# Mutating a nanobody against an HxlR-type helix-turn-helix protein

The target, an HTH hxlR-type domain-containing protein from Bacteroidota: MATRKSDTVSKQTILALRDAIELLSGKWKFCILNHLRTNGVMRFKDLQEHAKGISPKVLSKELQELEDNLLITRTVNSTKPITVSYSLTEHALESYPVLESLIEFGQKHRDKIKDK

The starting nanobody: QVQLVESGGGLVQVGGSLRLSCVVSGSVSKLELLGWYRQAPGKRREMVADILRSGYAFYAGSVKGRFTISRDNAKKTSYLQMNNVKPEDTGVYYCRLFNPDVYWGQGTQVTVSS

The two are predicted to dock like this:
Amino acid sequence: MATRKSDTVSKQTILALRDAIELLSGKWKFCILNHLRTNGVMRFKDLQEHAKGISPKVLSKELQELEDNLLITRTVNSTKPITVSYSLTEHALESYPVLESLIEFGQKHRDKIKDK
Amino acid sequence: QVQLVESGGGLVQVGGSLRLSCVVSGSVSKLELLGWYRQAPGKRREMVADILRSGYAFYAGSVKGRFTISRDNAKKTSYLQMNNVKPEDTGVYYCRLFNPDVYWGQGTQVTVSS
Repeated sequence: MATRKSDTVSKQTILALRDAIELLSGKWKFCILNHLRTNGVMRFKDLQEHAKGISPKVLSKELQELEDNLLITRTVNSTKPITVSYSLTEHALESYPVLESLIEFGQKHRDKIKDK
Repeated sequence: QVQLVESGGGLVQVGGSLRLSCVVSGSVSKLELLGWYRQAPGKRREMVADILRSGYAFYAGSVKGRFTISRDNAKKTSYLQMNNVKPEDTGVYYCRLFNPDVYWGQGTQVTVSS
């Protein structure tokens, strides 16, 4: 039985949505990406200070996942002592419109709840 | 070594139009986001518009439909076309470059008079 295109969401659309949600989900990923967009290149301790309440173990895991998904670049600097810096990739910058839309909706939602 | 120079600010009547320009000098990379932010007296600096290298643009809700950001990659220039301006648009407008470090211009005053 054929389904009308206008009445259903395609399987490919649903899978794309799920991939984006899984890629960007979690307590800390948007926070980390937003700090890198706002502040530029950051070292591990800078990110930890900005993402208040994150443990080093959790931050390390989140950064590894972001790097594995091509959202950040990890650079080992030839400084004394050696430092490690993190920066956004071009792929991560493409997620910026998504982040801003989520913030906008979140603000509207908070305003609506305050008016109840 | 990267410098951002804004121009085009000034006095504009309510309902009028104004065009801001920002010229970026120095080395730039593929990973650049250009934007316009503003700060009204007594308020925090807020995003007005951002535009990706691809030309994809988005806006604060308060300016959507009235302001347009554009860029000329060859001239290393971004533009903010401000139409139908309101008194609430008064403030200092700052050009911003992300690359992946962050750079700001000195700002240009926009004053909307009734």

The site combines two helical stretches of the target, L36 to N39 and E90 to E100, with the loop residues G40, V41 and T89 and the strand residues S87 and L88. The nanobody's CDR1 and CDR2 lie against target L93, Y96, P97 and E100, while CDR3 reaches the region around target R37 and the strand.

All effects on binding are estimated from modelled structures, and none has been tested experimentally. Numbering is sequential along each chain, with no antibody scheme. Mutations are always in the binder, and each design is built on and compared with the reference, the best design up to that point.

## D101P

The predicted effect of D101P in CDR3 is strongly negative. The aspartate only grazes target G40 and V41, yet with proline the nanobody cannot be placed reliably. So light a contact hardly explains the loss; proline may instead distort the loop by restricting its backbone.

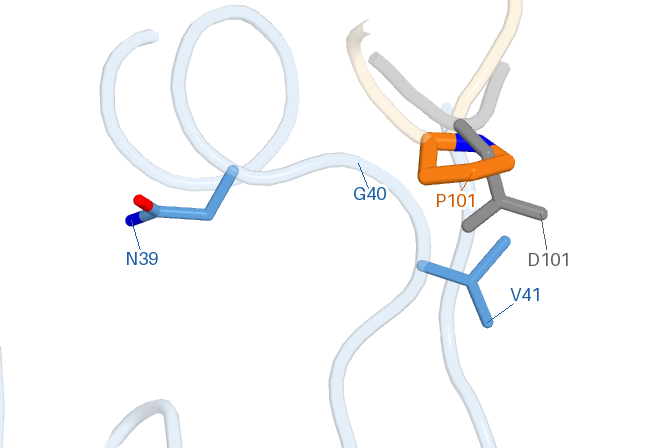
D101P overlaid on the reference pose near target N39, G40 and V41, with the old side chain gray, the new one orange and target residues blue. Each close-up shows one of several predicted models, with close polar atoms joined by dashes; some don't hold up in repeat predictions, and the text doesn't count them.

## Y56W and F98Y

With Y56W in CDR2 and F98Y in CDR3, the modelled interaction is essentially unchanged. The tryptophan rests on target P97, as the tyrosine did. At position 98, the ring keeps target L88 and L93, trades R37 for G40 and adds a hydrogen bond to the L88 backbone. Binder L52 also reaches target E94. These contacts bring no net gain, and the reference stays.

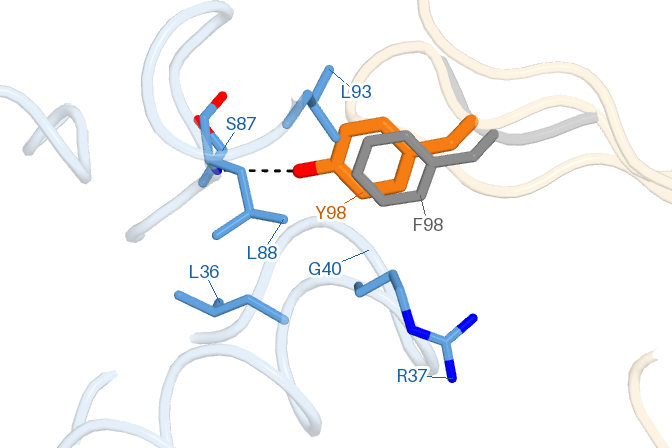
F98Y with target L36, R37, G40, S87, L88 and L93.

## F98T

F98T is expected to reduce affinity, and it leaves the binding mode uncertain. The phenylalanine lies against target R37, L88 and L93. Threonine is probably too short and polar to cover this largely hydrophobic patch.

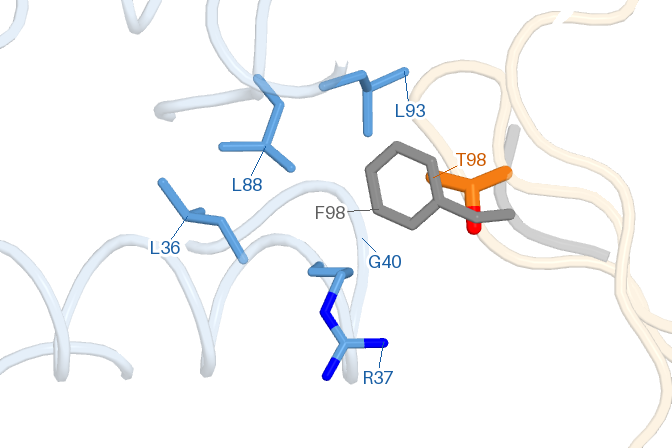
F98T beside target L36, R37, G40, L88 and L93.

## L52F and V102L

Combining L52F with V102L makes the modelled interaction much weaker, with no dependable pose. In the reference, binder L52 sits against target L93 and P97, and binder V102 against target N39. Both replacements are bulkier and could crowd the interface, though either might be responsible.

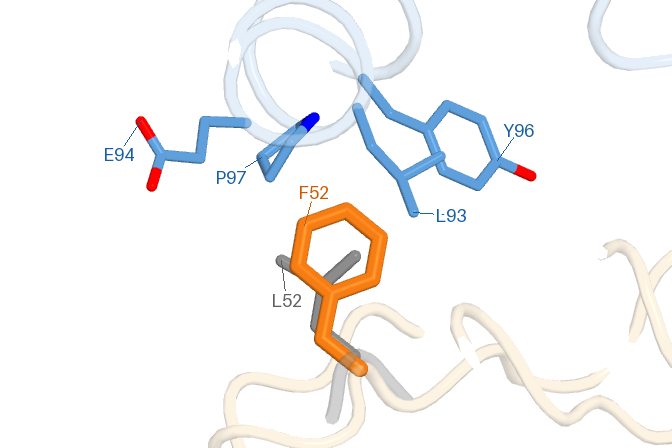
L52F superposed on the reference pose, with target L93, E94, Y96 and P97.

## L52A and R96Q

L52A with R96Q has a large negative predicted effect, and no clear complex emerges. Alanine removes most of the side chain that covers target L93 and P97. Binder R96 hydrogen-bonds to the backbone of target R37 and T38, despite the like charge of R37 nearby. Glutamine would relieve that repulsion but may not reach the backbone. The two changes cannot be separated here.

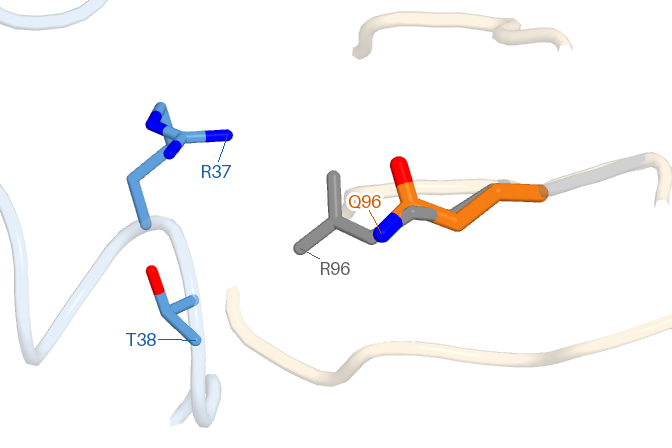
R96Q overlaid on the reference pose beside target R37 and T38.

## L52Y and D101H

The pair L52Y and D101H is expected to reduce affinity sharply, again without a settled pose. Tyrosine brings a large ring to the leucine's spot on target L93 and P97, and histidine replaces the acid near target G40 and V41. Every substitution at 52 has come with a second mutation, so a preference for leucine is plausible but unproven.

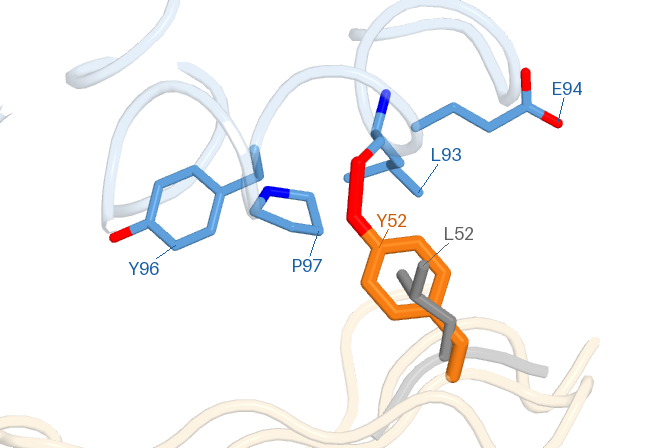
L52Y with target L93, E94, Y96 and P97.

## L31N and D50Y

With L31N in CDR1 and D50Y in CDR2, the modelled interaction gets far weaker and the docking becomes unreliable. Binder L31 has no consistent target contact, whereas binder D50 touches target Y96 and hydrogen-bonds to it. Replacing that small acid with a ring is the likelier cause, although L31N could alter the shape of CDR1.

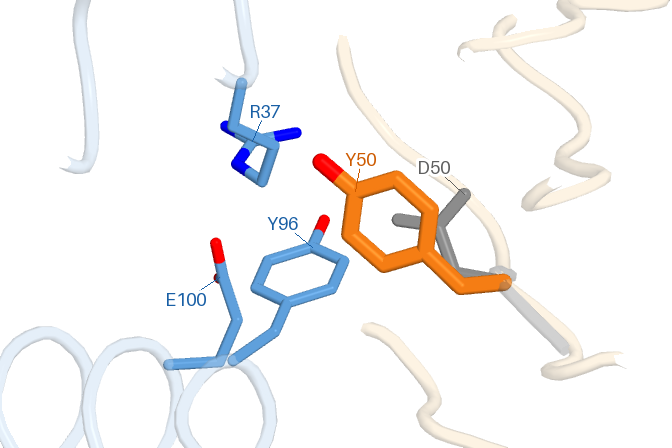
D50Y superposed on the reference pose near target R37, Y96 and E100.

## E32V and V102N

The predicted effect of E32V with V102N is strongly negative, and the nanobody's position is poorly defined. Binder E32 only brushes target L93, while binder V102 leans on target N39. Asparagine may spoil that nonpolar contact, or the branched valine may disturb CDR1; the contacts do not say which.

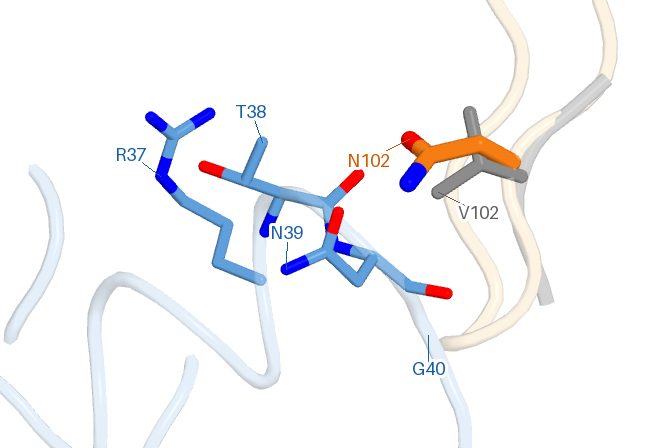
V102N overlaid on the reference pose with target R37, T38, N39 and G40.

## F58P and P100G

F58P and P100G together make the modelled interaction stronger. Proline at 58 keeps the contacts with target Y96 and E100 but gives up P97. Glycine at 100 swaps a firm contact with target S87 for light ones with G40, V41, S87 and L88.

The gains appear elsewhere: binder L52 reaches target Y96, and binder D101 hydrogen-bonds to the backbone of target V41. A more flexible CDR3 may allow that bond, but neither mutation is tested alone. Both are carried into the new reference.

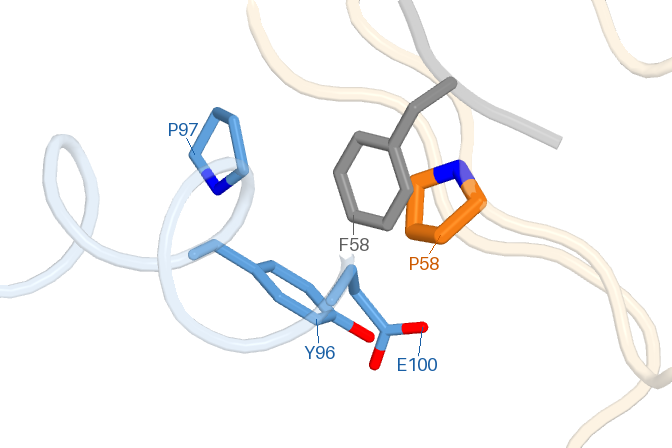
F58P with target Y96, P97 and E100.

## R53E and P58Y

R53E with P58Y is expected to reduce affinity greatly, and it yields no trustworthy pose. Binder R53 forms a salt bridge with target E90, so glutamate would turn attraction into repulsion. Tyrosine also puts bulk back where proline meets target Y96 and E100. Since the similar phenylalanine was accommodated there, the charge reversal is the stronger suspect.

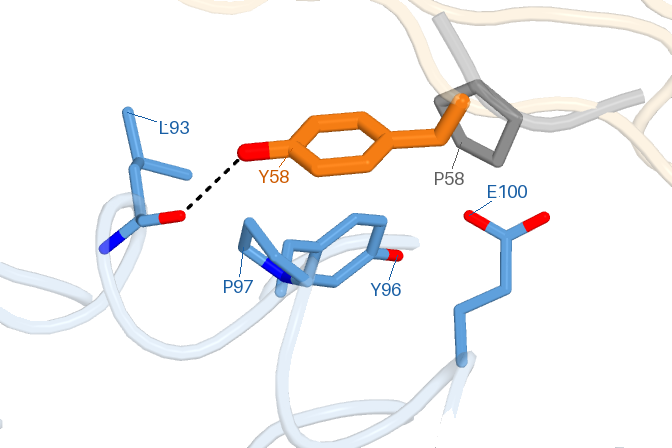
P58Y beside target L93, Y96, P97 and E100.

## Y56W and F98L

Paired with F98L, Y56W gives a positive predicted effect. Tyrosine at 56 now touches target P97 and E100, and the broader tryptophan adds Y96. Leucine at 98 keeps target R37 but leaves L88 and L93. Binder L33 picks up target L93, while binder E32 loses it and binder L52 loses target Y96.

Y56W brought no net gain earlier, with a different partner and background, so it cannot take sole credit. Both mutations join the reference.

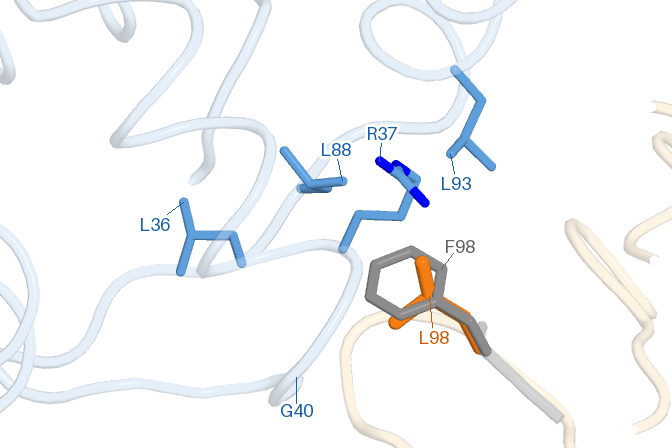
F98L with target L36, R37, G40, L88 and L93.

## R96F

R96F alone makes the modelled interaction much weaker, and the pose becomes uncertain. The arginine lies along target T38 and hydrogen-bonds to the backbone of R37 and T38. A phenylalanine side chain cannot donate those bonds, which suggests that they help anchor CDR3.

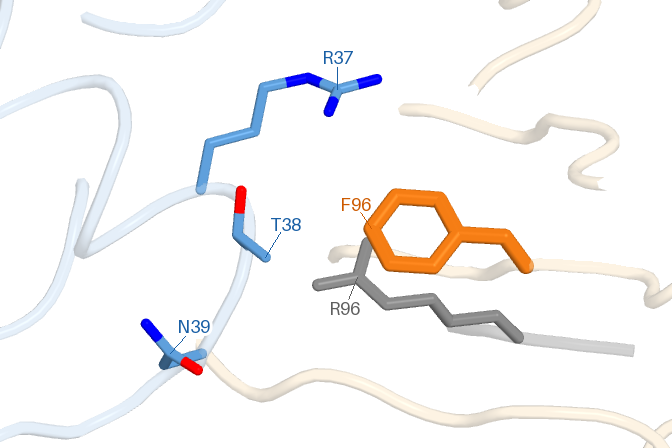
R96F near target R37, T38 and N39.

## R53H and P58R

For R53H with P58R, the predicted effect is markedly negative. Histidine at 53 loses both the salt bridge and the packing with target E90. Arginine at 58 gains a salt bridge to target E100 but comes close to the positive target R37. Meanwhile, target Y96 loses its contacts with binder L33, D50 and position 58. The new ion pair apparently cannot offset this wider disruption.

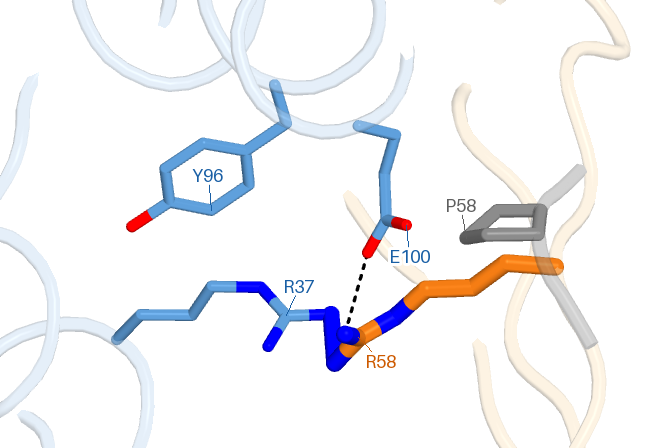
P58R with target R37, Y96 and E100.

## R53S and W56Y

R53S with W56Y is expected to reduce affinity. Serine makes no lasting target contact, so the salt bridge to target E90 disappears. Tyrosine at 56 touches target Y96, P97 and E100 just as tryptophan does, and binder L52 regains Y96. That points toward the missing arginine, although the smaller ring may contribute.

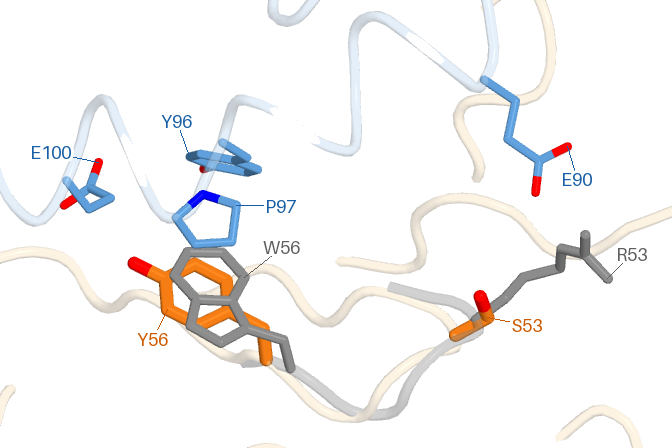
W56Y and R53S with target E90, Y96, P97 and E100.

## E32K and D50W

The modelled interaction gets far weaker with E32K and D50W, and no convincing pose remains. Binder E32 now sits against target E90, acid beside acid, so lysine looks chemically reasonable. However, tryptophan removes binder D50, which in this reference forms a salt bridge with target R37 as well as its hydrogen bond to Y96. That loss could mask any benefit at 32.

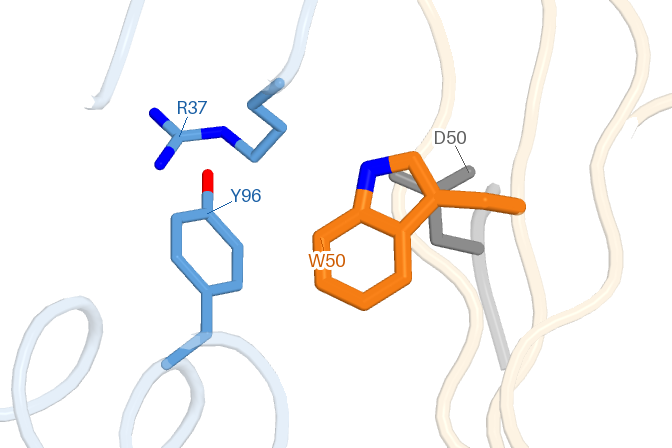
D50W beside target R37 and Y96.

## E32W

E32W is expected to enhance affinity. It removes the negative charge next to target E90 and lays an indole across target T89, E90 and L93. Binder L98 also gains contact with target L93. Relief of repulsion and broader packing probably both help, and this single mutation gives the new reference.

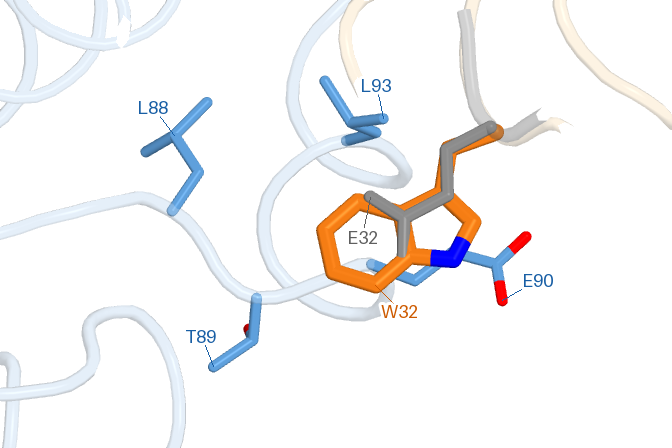
E32W with target L88, T89, E90 and L93.

## L98Y and G100P

L98Y with G100P has a negative predicted effect. Beyond the leucine's contacts with target R37 and L93, tyrosine reaches L36 and L88 and hydrogen-bonds to the L36 backbone. Proline returns to target S87, and binder W32 gains a hydrogen bond to target E90.

Against that, binder L33 loses target L93, and binder D101 loses both its packing and its backbone hydrogen bond with target V41. That bond first appeared in the design that introduced glycine at 100, so the loop's conformation may matter more than the added contacts.

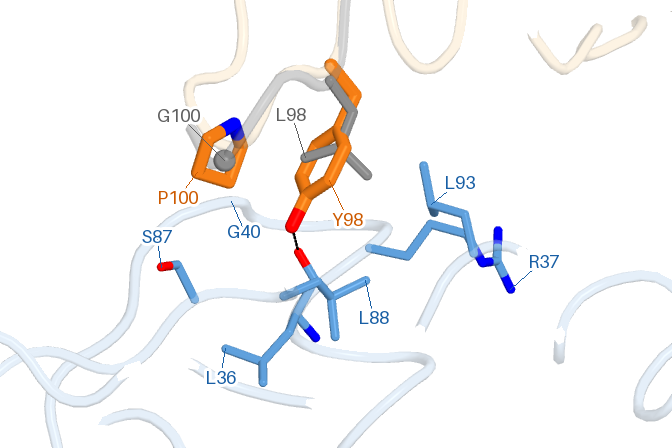
L98Y and G100P with target L36, R37, G40, S87, L88 and L93.

## L33Y and R96F

Together, L33Y and R96F are expected to reduce affinity severely, leaving the complex ill-defined. Binder L33 nestles among target R37, L93 and Y96, where tyrosine might be too large. But R96F, which removes the hydrogen bonds to the target R37 and T38 backbone, was already very damaging alone, so little can be concluded about L33Y.

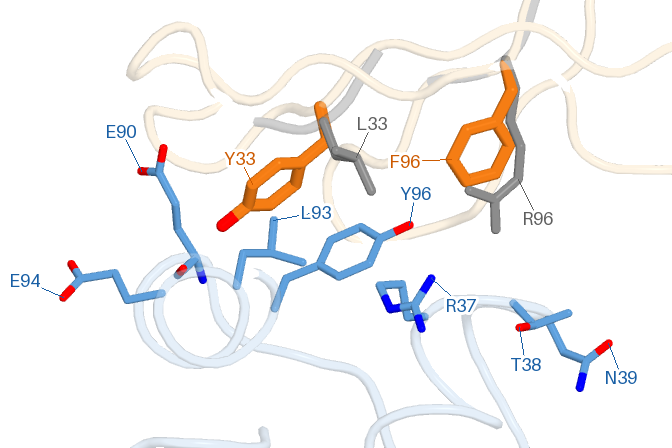
L33Y and R96F overlaid on the reference pose, with target R37, T38, N39, E90, L93, E94 and Y96.

## R96T

With R96T, the modelled interaction gets weaker. Threonine makes no consistent target contact, losing the packing against target T38 and the hydrogen bonds to the R37 and T38 backbone. It can donate a hydrogen bond, but is presumably too short to do so here.

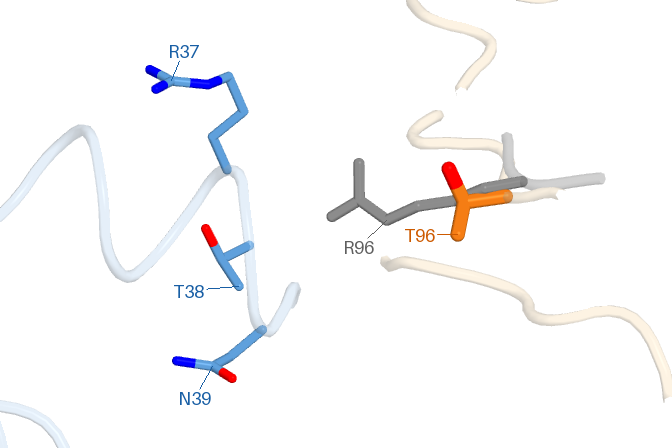
R96T beside target R37, T38 and N39.

## The resulting nanobody

The best design is the reference established by E32W, which also carries Y56W, F58P, F98L and P100G. Its interface is modelled with confidence, and its predicted interaction is much stronger than that of the starting nanobody.

Its sequence: QVQLVESGGGLVQVGGSLRLSCVVSGSVSKLWLLGWYRQAPGKRREMVADILRSGWAPYAGSVKGRFTISRDNAKKTSYLQMNNVKPEDTGVYYCRLLNGDVYWGQGTQVTVSS

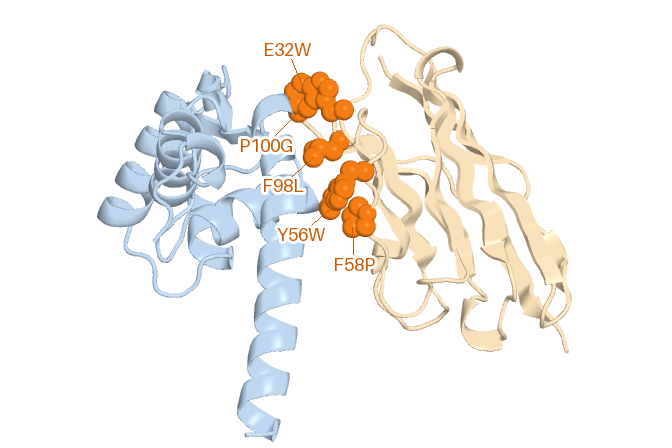
The whole final complex, with the target pale blue, the binder pale orange and the side chains that differ from the start as orange spheres.

## What this target wants from a binder

The predictions favor nonpolar cover over the target helix carrying L93, Y96 and P97. Binder L33, L52, W56 and P58 provide it, and W32 extends it to target T89 and E90. Binder position 98 seems to need a sizeable hydrophobic side chain, such as leucine, against target R37 and L93. Tryptophan at 32 is the only gain isolated by a single mutation; the other four arrived in pairs.

Around that surface, the models favor specific polar partners: binder R96 for the backbone of target R37 and T38, binder R53 for target E90, and the small binder D50 for target Y96. In CDR3, glycine at 100 accompanies a hydrogen bond from binder D101 to the target V41 backbone, and binder V102 rests on target N39 and G40.

The predictions most clearly disfavor replacing binder R96, or placing proline at 101 or threonine at 98. Paired mutations also argue, less conclusively, against aromatic rings at 50 or 52 and against losing the arginine at 53. An added hydrogen bond or salt bridge brings no predicted gain in the designs where established contacts give way alongside it.